# Interface mutations in an antibody Fv against a bacterial phasin

A helical arginine, flanked by aspartates, stands out in the site on the target, a phasin protein from Acetobacteraceae. The binder is an antibody Fv. All structures and binding outcomes here are computed, not measured.

Target sequence: MTHDFTPVPAGELVERLPASLQAAALNLHSQFRTFFLTVKDYRAAGQHGIARANARQADARMRDLETMVMTTFRADGPEIEALNWARRNEGKVRS

Starting design: VH: EVQLVQSGAEVKKPGESLKISCKGSGYTFTDYYIGWVRQMPGKGLEWMGIILPGLGVTRYSPSFQGQVTISADKSITTAYLQWSSLKASDTAMYYCARFGDYGDDENTLLWGQGTLVTVSS VL: DIVMTQTPLSSPVTLGQPASISCRSSQSLESYAGIERLSWLQQRPGQPPRLLIYEADNRASGVPDRFSGSGAGTDFTLKISRVEAEDVGVYYCMQDLGTTITFGGGTKVEIK

Folding the sequences together gives this model.
Amino acid sequence: MTHDFTPVPAGELVERLPASLQAAALNLHSQFRTFFLTVKDYRAAGQHGIARANARQADARMRDLETMVMTTFRADGPEIEALNWARRNEGKVRS
Amino acid sequence: EVQLVQSGAEVKKPGESLKISCKGSGYTFTDYYIGWVRQMPGKGLEWMGIILPGLGVTRYSPSFQGQVTISADKSITTAYLQWSSLKASDTAMYYCARFGDYGDDENTLLWGQGTLVTVSS
Amino acid sequence: DIVMTQTPLSSPVTLGQPASISCRSSQSLESYAGIERLSWLQQRPGQPPRLLIYEADNRASGVPDRFSGSGAGTDFTLKISRVEAEDVGVYYCMQDLGTTITFGGGTKVEIK
Repeated sequence: MTHDFTPVPAGELVERLPASLQAAALNLHSQFRTFFLTVKDYRAAGQHGIARANARQADARMRDLETMVMTTFRADGPEIEALNWARRNEGKVRS
Repeated sequence: EVQLVQSGAEVKKPGESLKISCKGSGYTFTDYYIGWVRQMPGKGLEWMGIILPGLGVTRYSPSFQGQVTISADKSITTAYLQWSSLKASDTAMYYCARFGDYGDDENTLLWGQGTLVTVSS
Repeated sequence: DIVMTQTPLSSPVTLGQPASISCRSSQSLESYAGIERLSWLQQRPGQPPRLLIYEADNRASGVPDRFSGSGAGTDFTLKISRVEAEDVGVYYCMQDLGTTITFGGGTKVEIK
């Protein structure tokens, strides 16, 4: 993988969260990356069932991270705007 | 068995407060989102918002932000939907739903039986 | 919000004949990890909704094989190969990719 899913670097995002959420956010991001990289490996090996299972796990972690961001920051703030930009351009960064 | 059991039907007047409940059982309550869905008489489904009890985070549909409060009590595995001042237009069926992982051997979108709320003069 | 548009609004069908329901989204429902975040729900009269299809084409546990889902990106279809009396109800598509969850407007399937 060559790109971060979130438009705000993970370190910067963590620093802007309430202290009570920072450790959880780092853990979710780490788990997301682990599952996501595994998906690519299993697809390349032709193991599509396992790839799909790991894709579901990656999606779950991303949903939790996005929920933290959407709950923490202003709807019209730069963090949400950057998240929305990443979603609109998701297909451009996958390949 | 995984179940979501909602509180019983309510008949209320405009201006009254109300808190309805959704008790989850048979699974780890803190690991799953619980969402609330409104269905007005003869109408479709409308997403109201979600809570993830394990993180204590809540997210609302823009249409419902500021209109209701979603909360949960982890000690009794129960989610809540709450109005401070009901309107006649709040008359509807309200469902809770559990979102989860789409695993091979589990149905990960489960619905409560619904709570009918009637608000009339 | 991702807008979900369902057609038709009503699908009267002769018992034993097929039904086909379309759902279109205002943007792609494919997640970064490659999962189509599109589900189909069935709501029989007087009952809560129930999950029929998840991830565009996977049948939920206990759902008969006469139900099938297909599609990707922005264009999705639910098919009932031979409609039975118990299939009467309203069918909804649902997306859970975006920051909010949204439903299609519903399609009423009924026996004519």

Binder residues carry H: (heavy chain) or L: (light chain), target residues have no prefix, and numbering is sequential along each chain. Each trial modifies the incumbent, the best design so far.

## 1. L:Arg37 and L:Tyr54

L:arginine 37 to glycine with L:tyrosine 54 to tryptophan gives weaker predicted binding than the incumbent. L:Arg37 forms a salt bridge with Asp59, while the framework residue L:Tyr54 only grazes Arg56. The variant cannot be placed reliably on the target, so blaming the missing bridge is an inference.

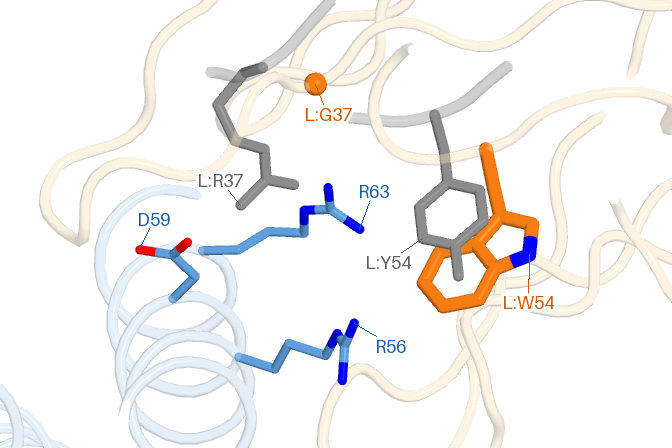
L:arginine 37 to glycine and L:tyrosine 54 to tryptophan, with old side chains gray, new ones orange, and target Arg56, Asp59 and Arg63 blue. Throughout, dashed lines are the polar contacts of just the one model drawn; some don't hold up in repeat predictions, and the text doesn't count them.

## 2. H:Tyr33 and L:Ala33

With H:tyrosine 33 to phenylalanine and L:alanine 33 to valine, modelled binding gets worse. H:Tyr33 hydrogen-bonds to Asp64 and Thr67, and L:Ala33 rests against Ala55 with its backbone bonded to Arg43. No dependable pose emerges, and either the lost hydroxyl or the bulkier valine could be responsible.

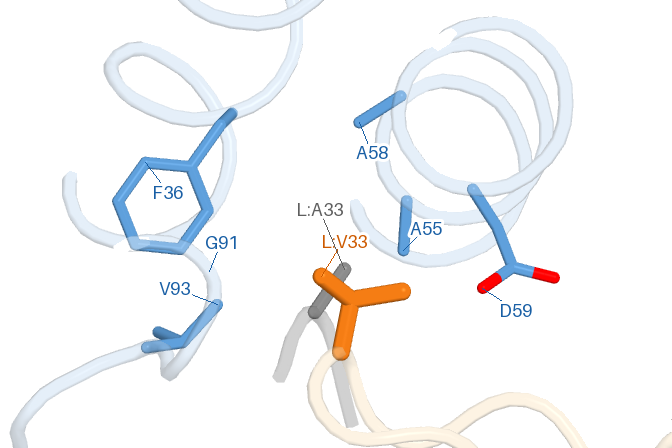
L:alanine 33 to valine, with target Phe36, Ala55 and Asp59.

## 3. H:Arg59 and L:Gln27

Carrying H:arginine 59 to tryptophan and L:glutamine 27 to tryptophan, the binder improves on the incumbent in predicted binding. H:Trp59 keeps the arginine's contact with Met70 and adds Thr71. L:Trp27 lies against Arg88, where glutamine has no steady partner. Elsewhere, L:Tyr32 gains Phe32, while H:Val57 leaves Thr67 and Thr71, and H:Thr58 loses its backbone bond to Thr71. The broad rings plausibly outweigh these losses, though their contributions cannot be separated. Both mutations are kept.

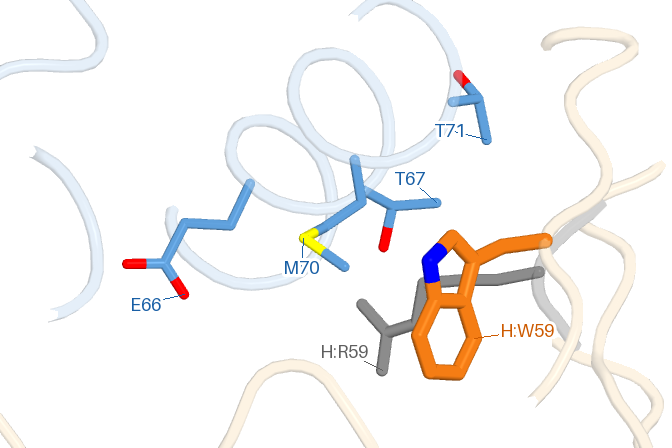
H:arginine 59 to tryptophan, with target Thr67, Met70 and Thr71.

## 4. H:Tyr102 and L:Glu30

Engineered into the incumbent, H:tyrosine 102 to phenylalanine and L:glutamate 30 to leucine loosen predicted binding. Phenylalanine lacks the tyrosine's hydrogen bond to Asp64 and merely skims the helix. L:Glu30 has no steady contact, and leucine only brushes Arg94. The lost bond is a likely cause, although L:Thr99 also leaves Met70.

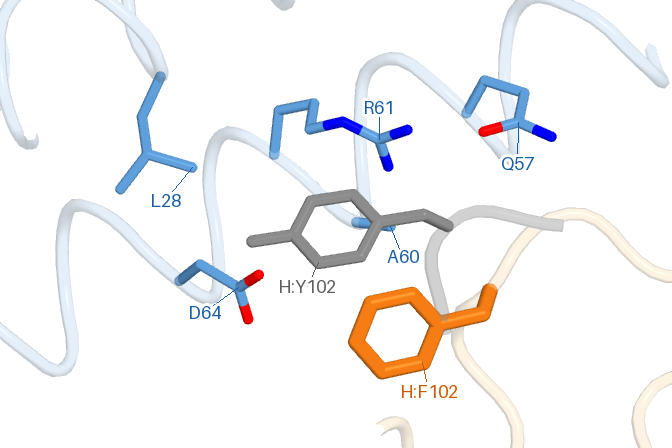
H:tyrosine 102 to phenylalanine, with target Ala60, Arg61 and Asp64.

## 5. H:Leu52

Against the incumbent, H:leucine 52 to glutamate is computed to bind more weakly. Leucine makes only glancing contact with Asp64, whereas glutamate brings a negative charge close to it. Repulsion probably explains the result, and the contact between L:Thr99 and Met70 is again lost.

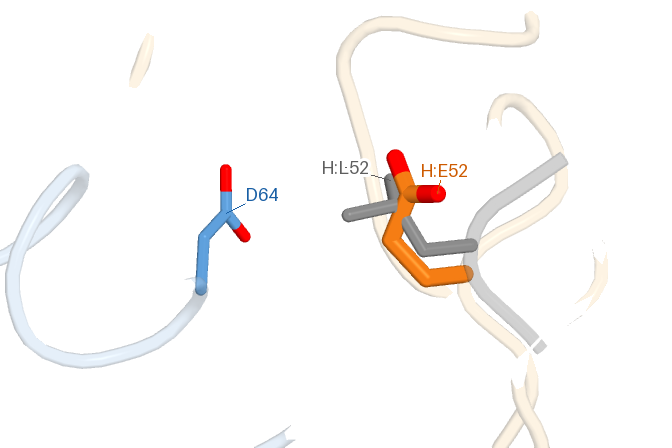
H:leucine 52 to glutamate, with target Asp64.

## 6. H:Trp59 and H:Asp104

For H:tryptophan 59 to isoleucine with H:aspartate 104 to threonine, predicted binding gets worse. The smaller isoleucine retains Met70 but not Thr71, and threonine loses the aspartate's faint contact with Gln57. H:Asp105 gains a salt bridge to Arg56, but H:Tyr33 loses its bond to Asp64, and packing thins at Met68 and Asp59. The cost may be spread across the interface.

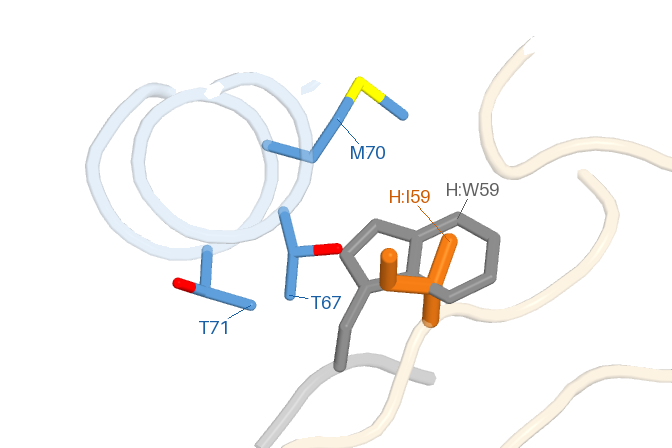
H:tryptophan 59 to isoleucine, with target Thr67, Met70 and Thr71.

## 7. L:Tyr32 and L:Ala33

Carrying L:tyrosine 32 to threonine and L:alanine 33 to arginine, the binder is severely impaired in modelled binding. The incumbent's tyrosine lies against Pro7, Val8, Phe32, Met62, Arg87 and Glu90, a surface threonine is unlikely to span. Arginine would add bulk near Ala55 and positive charge near Arg43. Without a trustworthy pose, both explanations remain tentative.

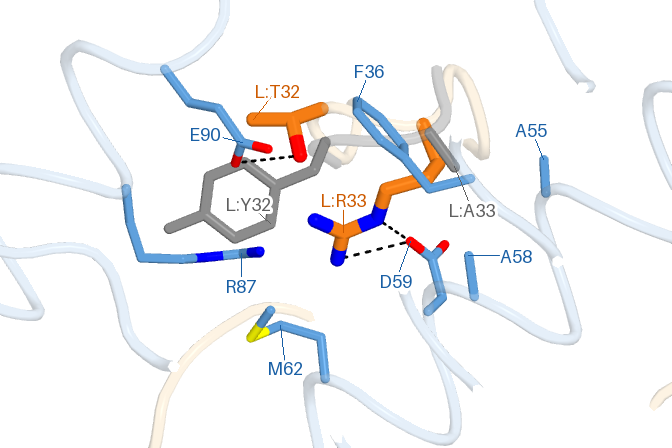
L:tyrosine 32 to threonine and L:alanine 33 to arginine, with target Ala55, Met62 and Glu90.

## 8. L:Arg37

Introduced alone, L:arginine 37 to alanine greatly loosens predicted binding, and the complex has no well-defined arrangement. Alanine cannot form the salt bridge to Asp59. This suggests that the bridge is worth more than any relief from repulsion between L:Arg37 and nearby Arg63.

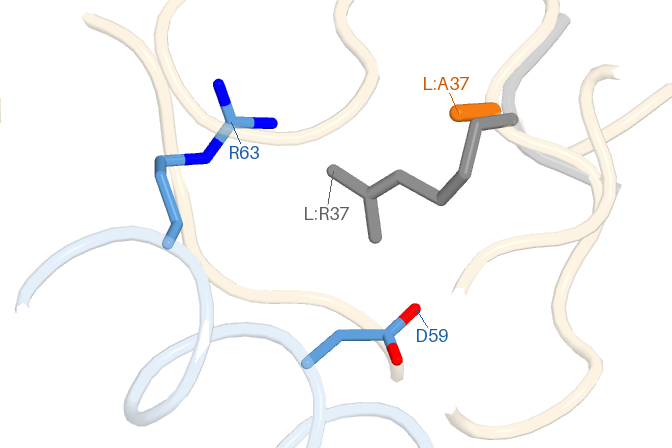
L:arginine 37 to alanine, laid onto the earlier design's pose, with target Asp59 and Arg63.

## 9. L:Ala33 and L:Asp96

L:alanine 33 to isoleucine with L:aspartate 96 to glycine gives far weaker predicted binding than the incumbent. L:Asp96 holds Arg63 through a salt bridge, packing and a backbone hydrogen bond. Glycine removes that charge, and isoleucine may crowd Ala55, but the variant's placement is too uncertain to confirm either cause.

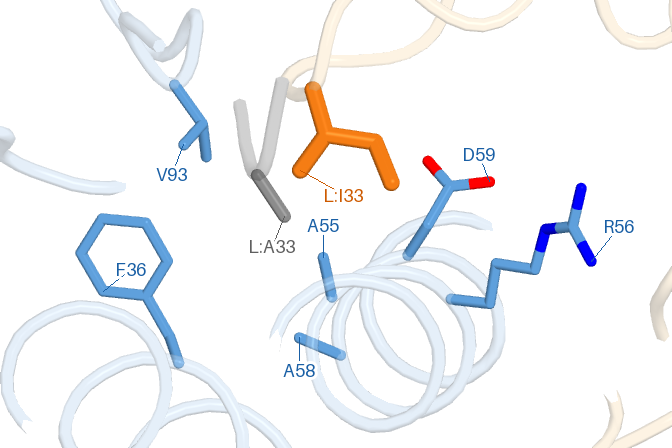
L:alanine 33 to isoleucine, with target Phe36, Ala55 and Asp59.

## 10. L:Ser31 and L:Leu97

With L:serine 31 to glycine and L:leucine 97 to tryptophan, computed binding gets much worse. Serine hydrogen-bonds to Asp59, while leucine scarcely reaches Arg87. No reliable complex forms in the model, perhaps because glycine gives up that bond or because tryptophan does not fit.

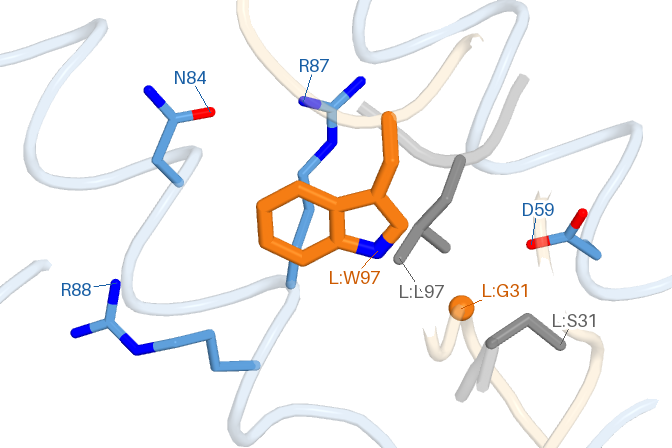
L:serine 31 to glycine and L:leucine 97 to tryptophan, with target Asp59, Asn84 and Arg87.

## 11. H:Val57 and H:Phe99

Carrying H:valine 57 to leucine and H:phenylalanine 99 to tyrosine, the binder improves in predicted binding. The longer leucine keeps valine's contact with Leu21 and adds Thr67 and Met68, although H:Leu55 leaves Met68. Tyrosine packs against and hydrogen-bonds to Arg63, which phenylalanine only grazes. Either mutation could account for the gain, and both enter the incumbent.

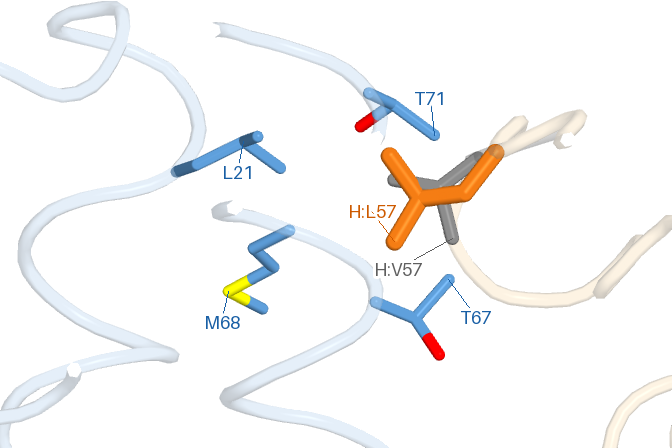
H:valine 57 to leucine, with target Leu21, Thr67 and Met68.

## 12. L:Asn58

Engineered into the incumbent, L:asparagine 58 to glutamate tightens predicted binding. Asparagine hardly reaches Arg52 and Arg56, whereas glutamate lies along Arg52 and forms a salt bridge, joining L:Glu55 and L:Asp57. Its length and charge appear to suit this basic patch. Elsewhere, H:Leu57 trades Leu21 for Thr71. The mutation is kept.

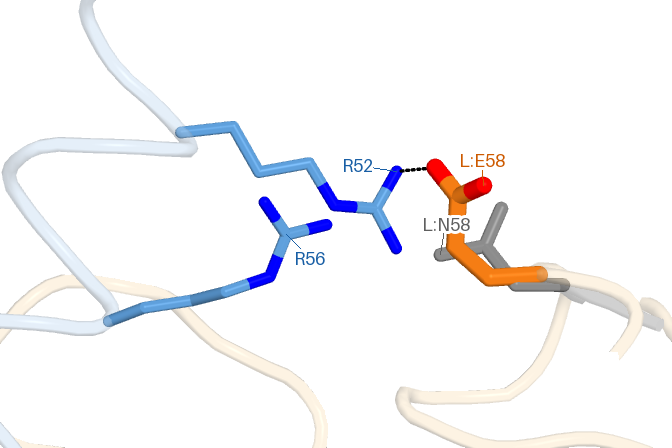
L:asparagine 58 to glutamate, with target Arg52 and Arg56.

## 13. H:Tyr102 and L:Arg37

Against the incumbent, H:tyrosine 102 to valine with L:arginine 37 to glutamine is predicted to bind more weakly. Valine keeps Ala60 and adds Arg56 but cannot hydrogen-bond to Asp64. Glutamine reduces the Asp59 salt bridge to a hydrogen bond, and H:Tyr99 loses its hold on Arg63. The new packing apparently fails to offset these polar losses.

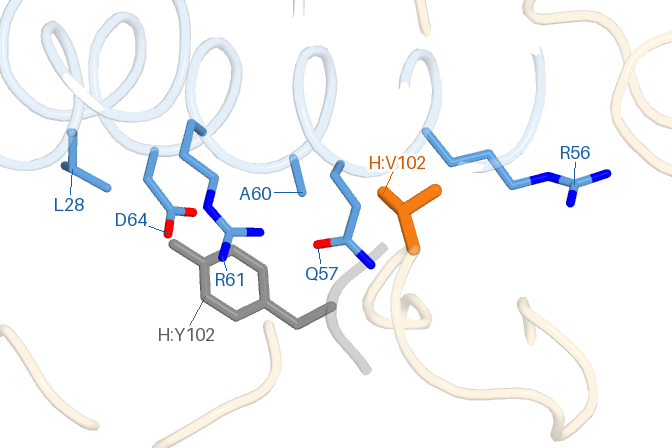
H:tyrosine 102 to valine, with target Arg56, Ala60 and Asp64.

## 14. H:Leu57

With H:leucine 57 to phenylalanine, modelled binding gets worse. The ring retains Thr67, Met68 and Thr71 and adds Leu21. H:Tyr33 gains a hydrogen bond to the backbone of Arg63, while H:Tyr99 loses its own bond to that residue. That loss may matter, but the contacts do not clearly explain the result.

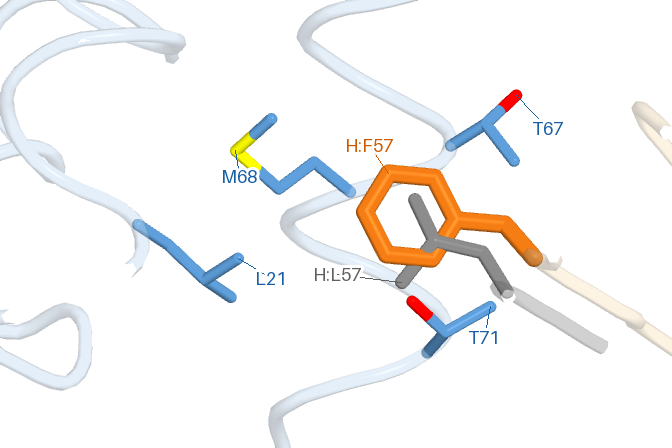
H:leucine 57 to phenylalanine, with target Leu21, Thr67, Met68 and Thr71.

## 15. H:Tyr33 and L:Gly34

Carrying H:tyrosine 33 to glycine and L:glycine 34 to arginine, the binder is greatly impaired in predicted binding. H:Gly33 loses the tyrosine's packing against Arg63 and Thr67 and its hydrogen bonds to Asp64 and Thr67. L:Arg34 presses against Arg43, which L:Gly34 only brushes. Removing the tyrosine is the likelier cause, despite new packing by its neighbours, though the added positive charge may contribute.

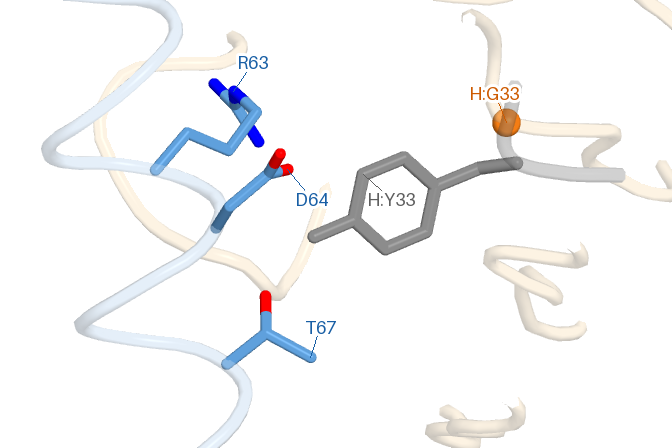
H:tyrosine 33 to glycine, with target Arg63, Asp64 and Thr67.

## Resulting design

The best design comes from trial 12 and carries H:Leu57, H:Trp59, H:Tyr99, L:Trp27 and L:Glu58. Its predicted binding is far better than that of the starting design, and its interface is modelled with moderate confidence.

Final design: VH: EVQLVQSGAEVKKPGESLKISCKGSGYTFTDYYIGWVRQMPGKGLEWMGIILPGLGLTWYSPSFQGQVTISADKSITTAYLQWSSLKASDTAMYYCARYGDYGDDENTLLWGQGTLVTVSS VL: DIVMTQTPLSSPVTLGQPASISCRSSWSLESYAGIERLSWLQQRPGQPPRLLIYEADERASGVPDRFSGSGAGTDFTLKISRVEAEDVGVYYCMQDLGTTITFGGGTKVEIK

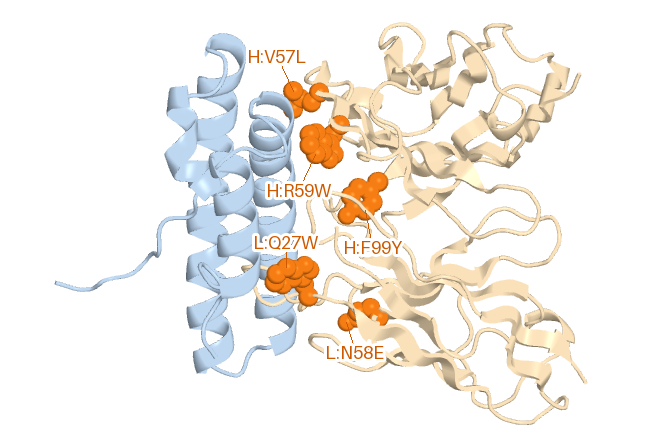
The whole final complex, with the target pale blue, the binder pale orange, and side chains that differ from the start as orange spheres.

## What the target wants

The predictions favor matching the charges along the helix from Arg52 to Asp64. Acidic L:Glu55, L:Asp57 and L:Glu58 surround Arg52, basic L:Arg37 and polar L:Ser31 hold Asp59, and L:Asp96 and H:Asp101 pair with Arg63. Single mutations support L:Arg37 and L:Glu58 most directly.

They also favor hydrogen-bonding aromatics around Arg63, Asp64 and Thr67, supplied by H:Tyr33, H:Tyr99 and H:Tyr102, and broad rings at H:Trp59, L:Trp27 and L:Tyr32, although this evidence comes from paired mutations. Beside Met68, the mid-sized aliphatic H:Leu57 fares better than phenylalanine despite touching less of the target.

The predictions argue against an acid beside Asp64 and against removing the partners of Asp59, Arg63 or Asp64. L:Ala33 is probably best left small, since every larger replacement, always alongside another mutation, comes with weaker predicted binding.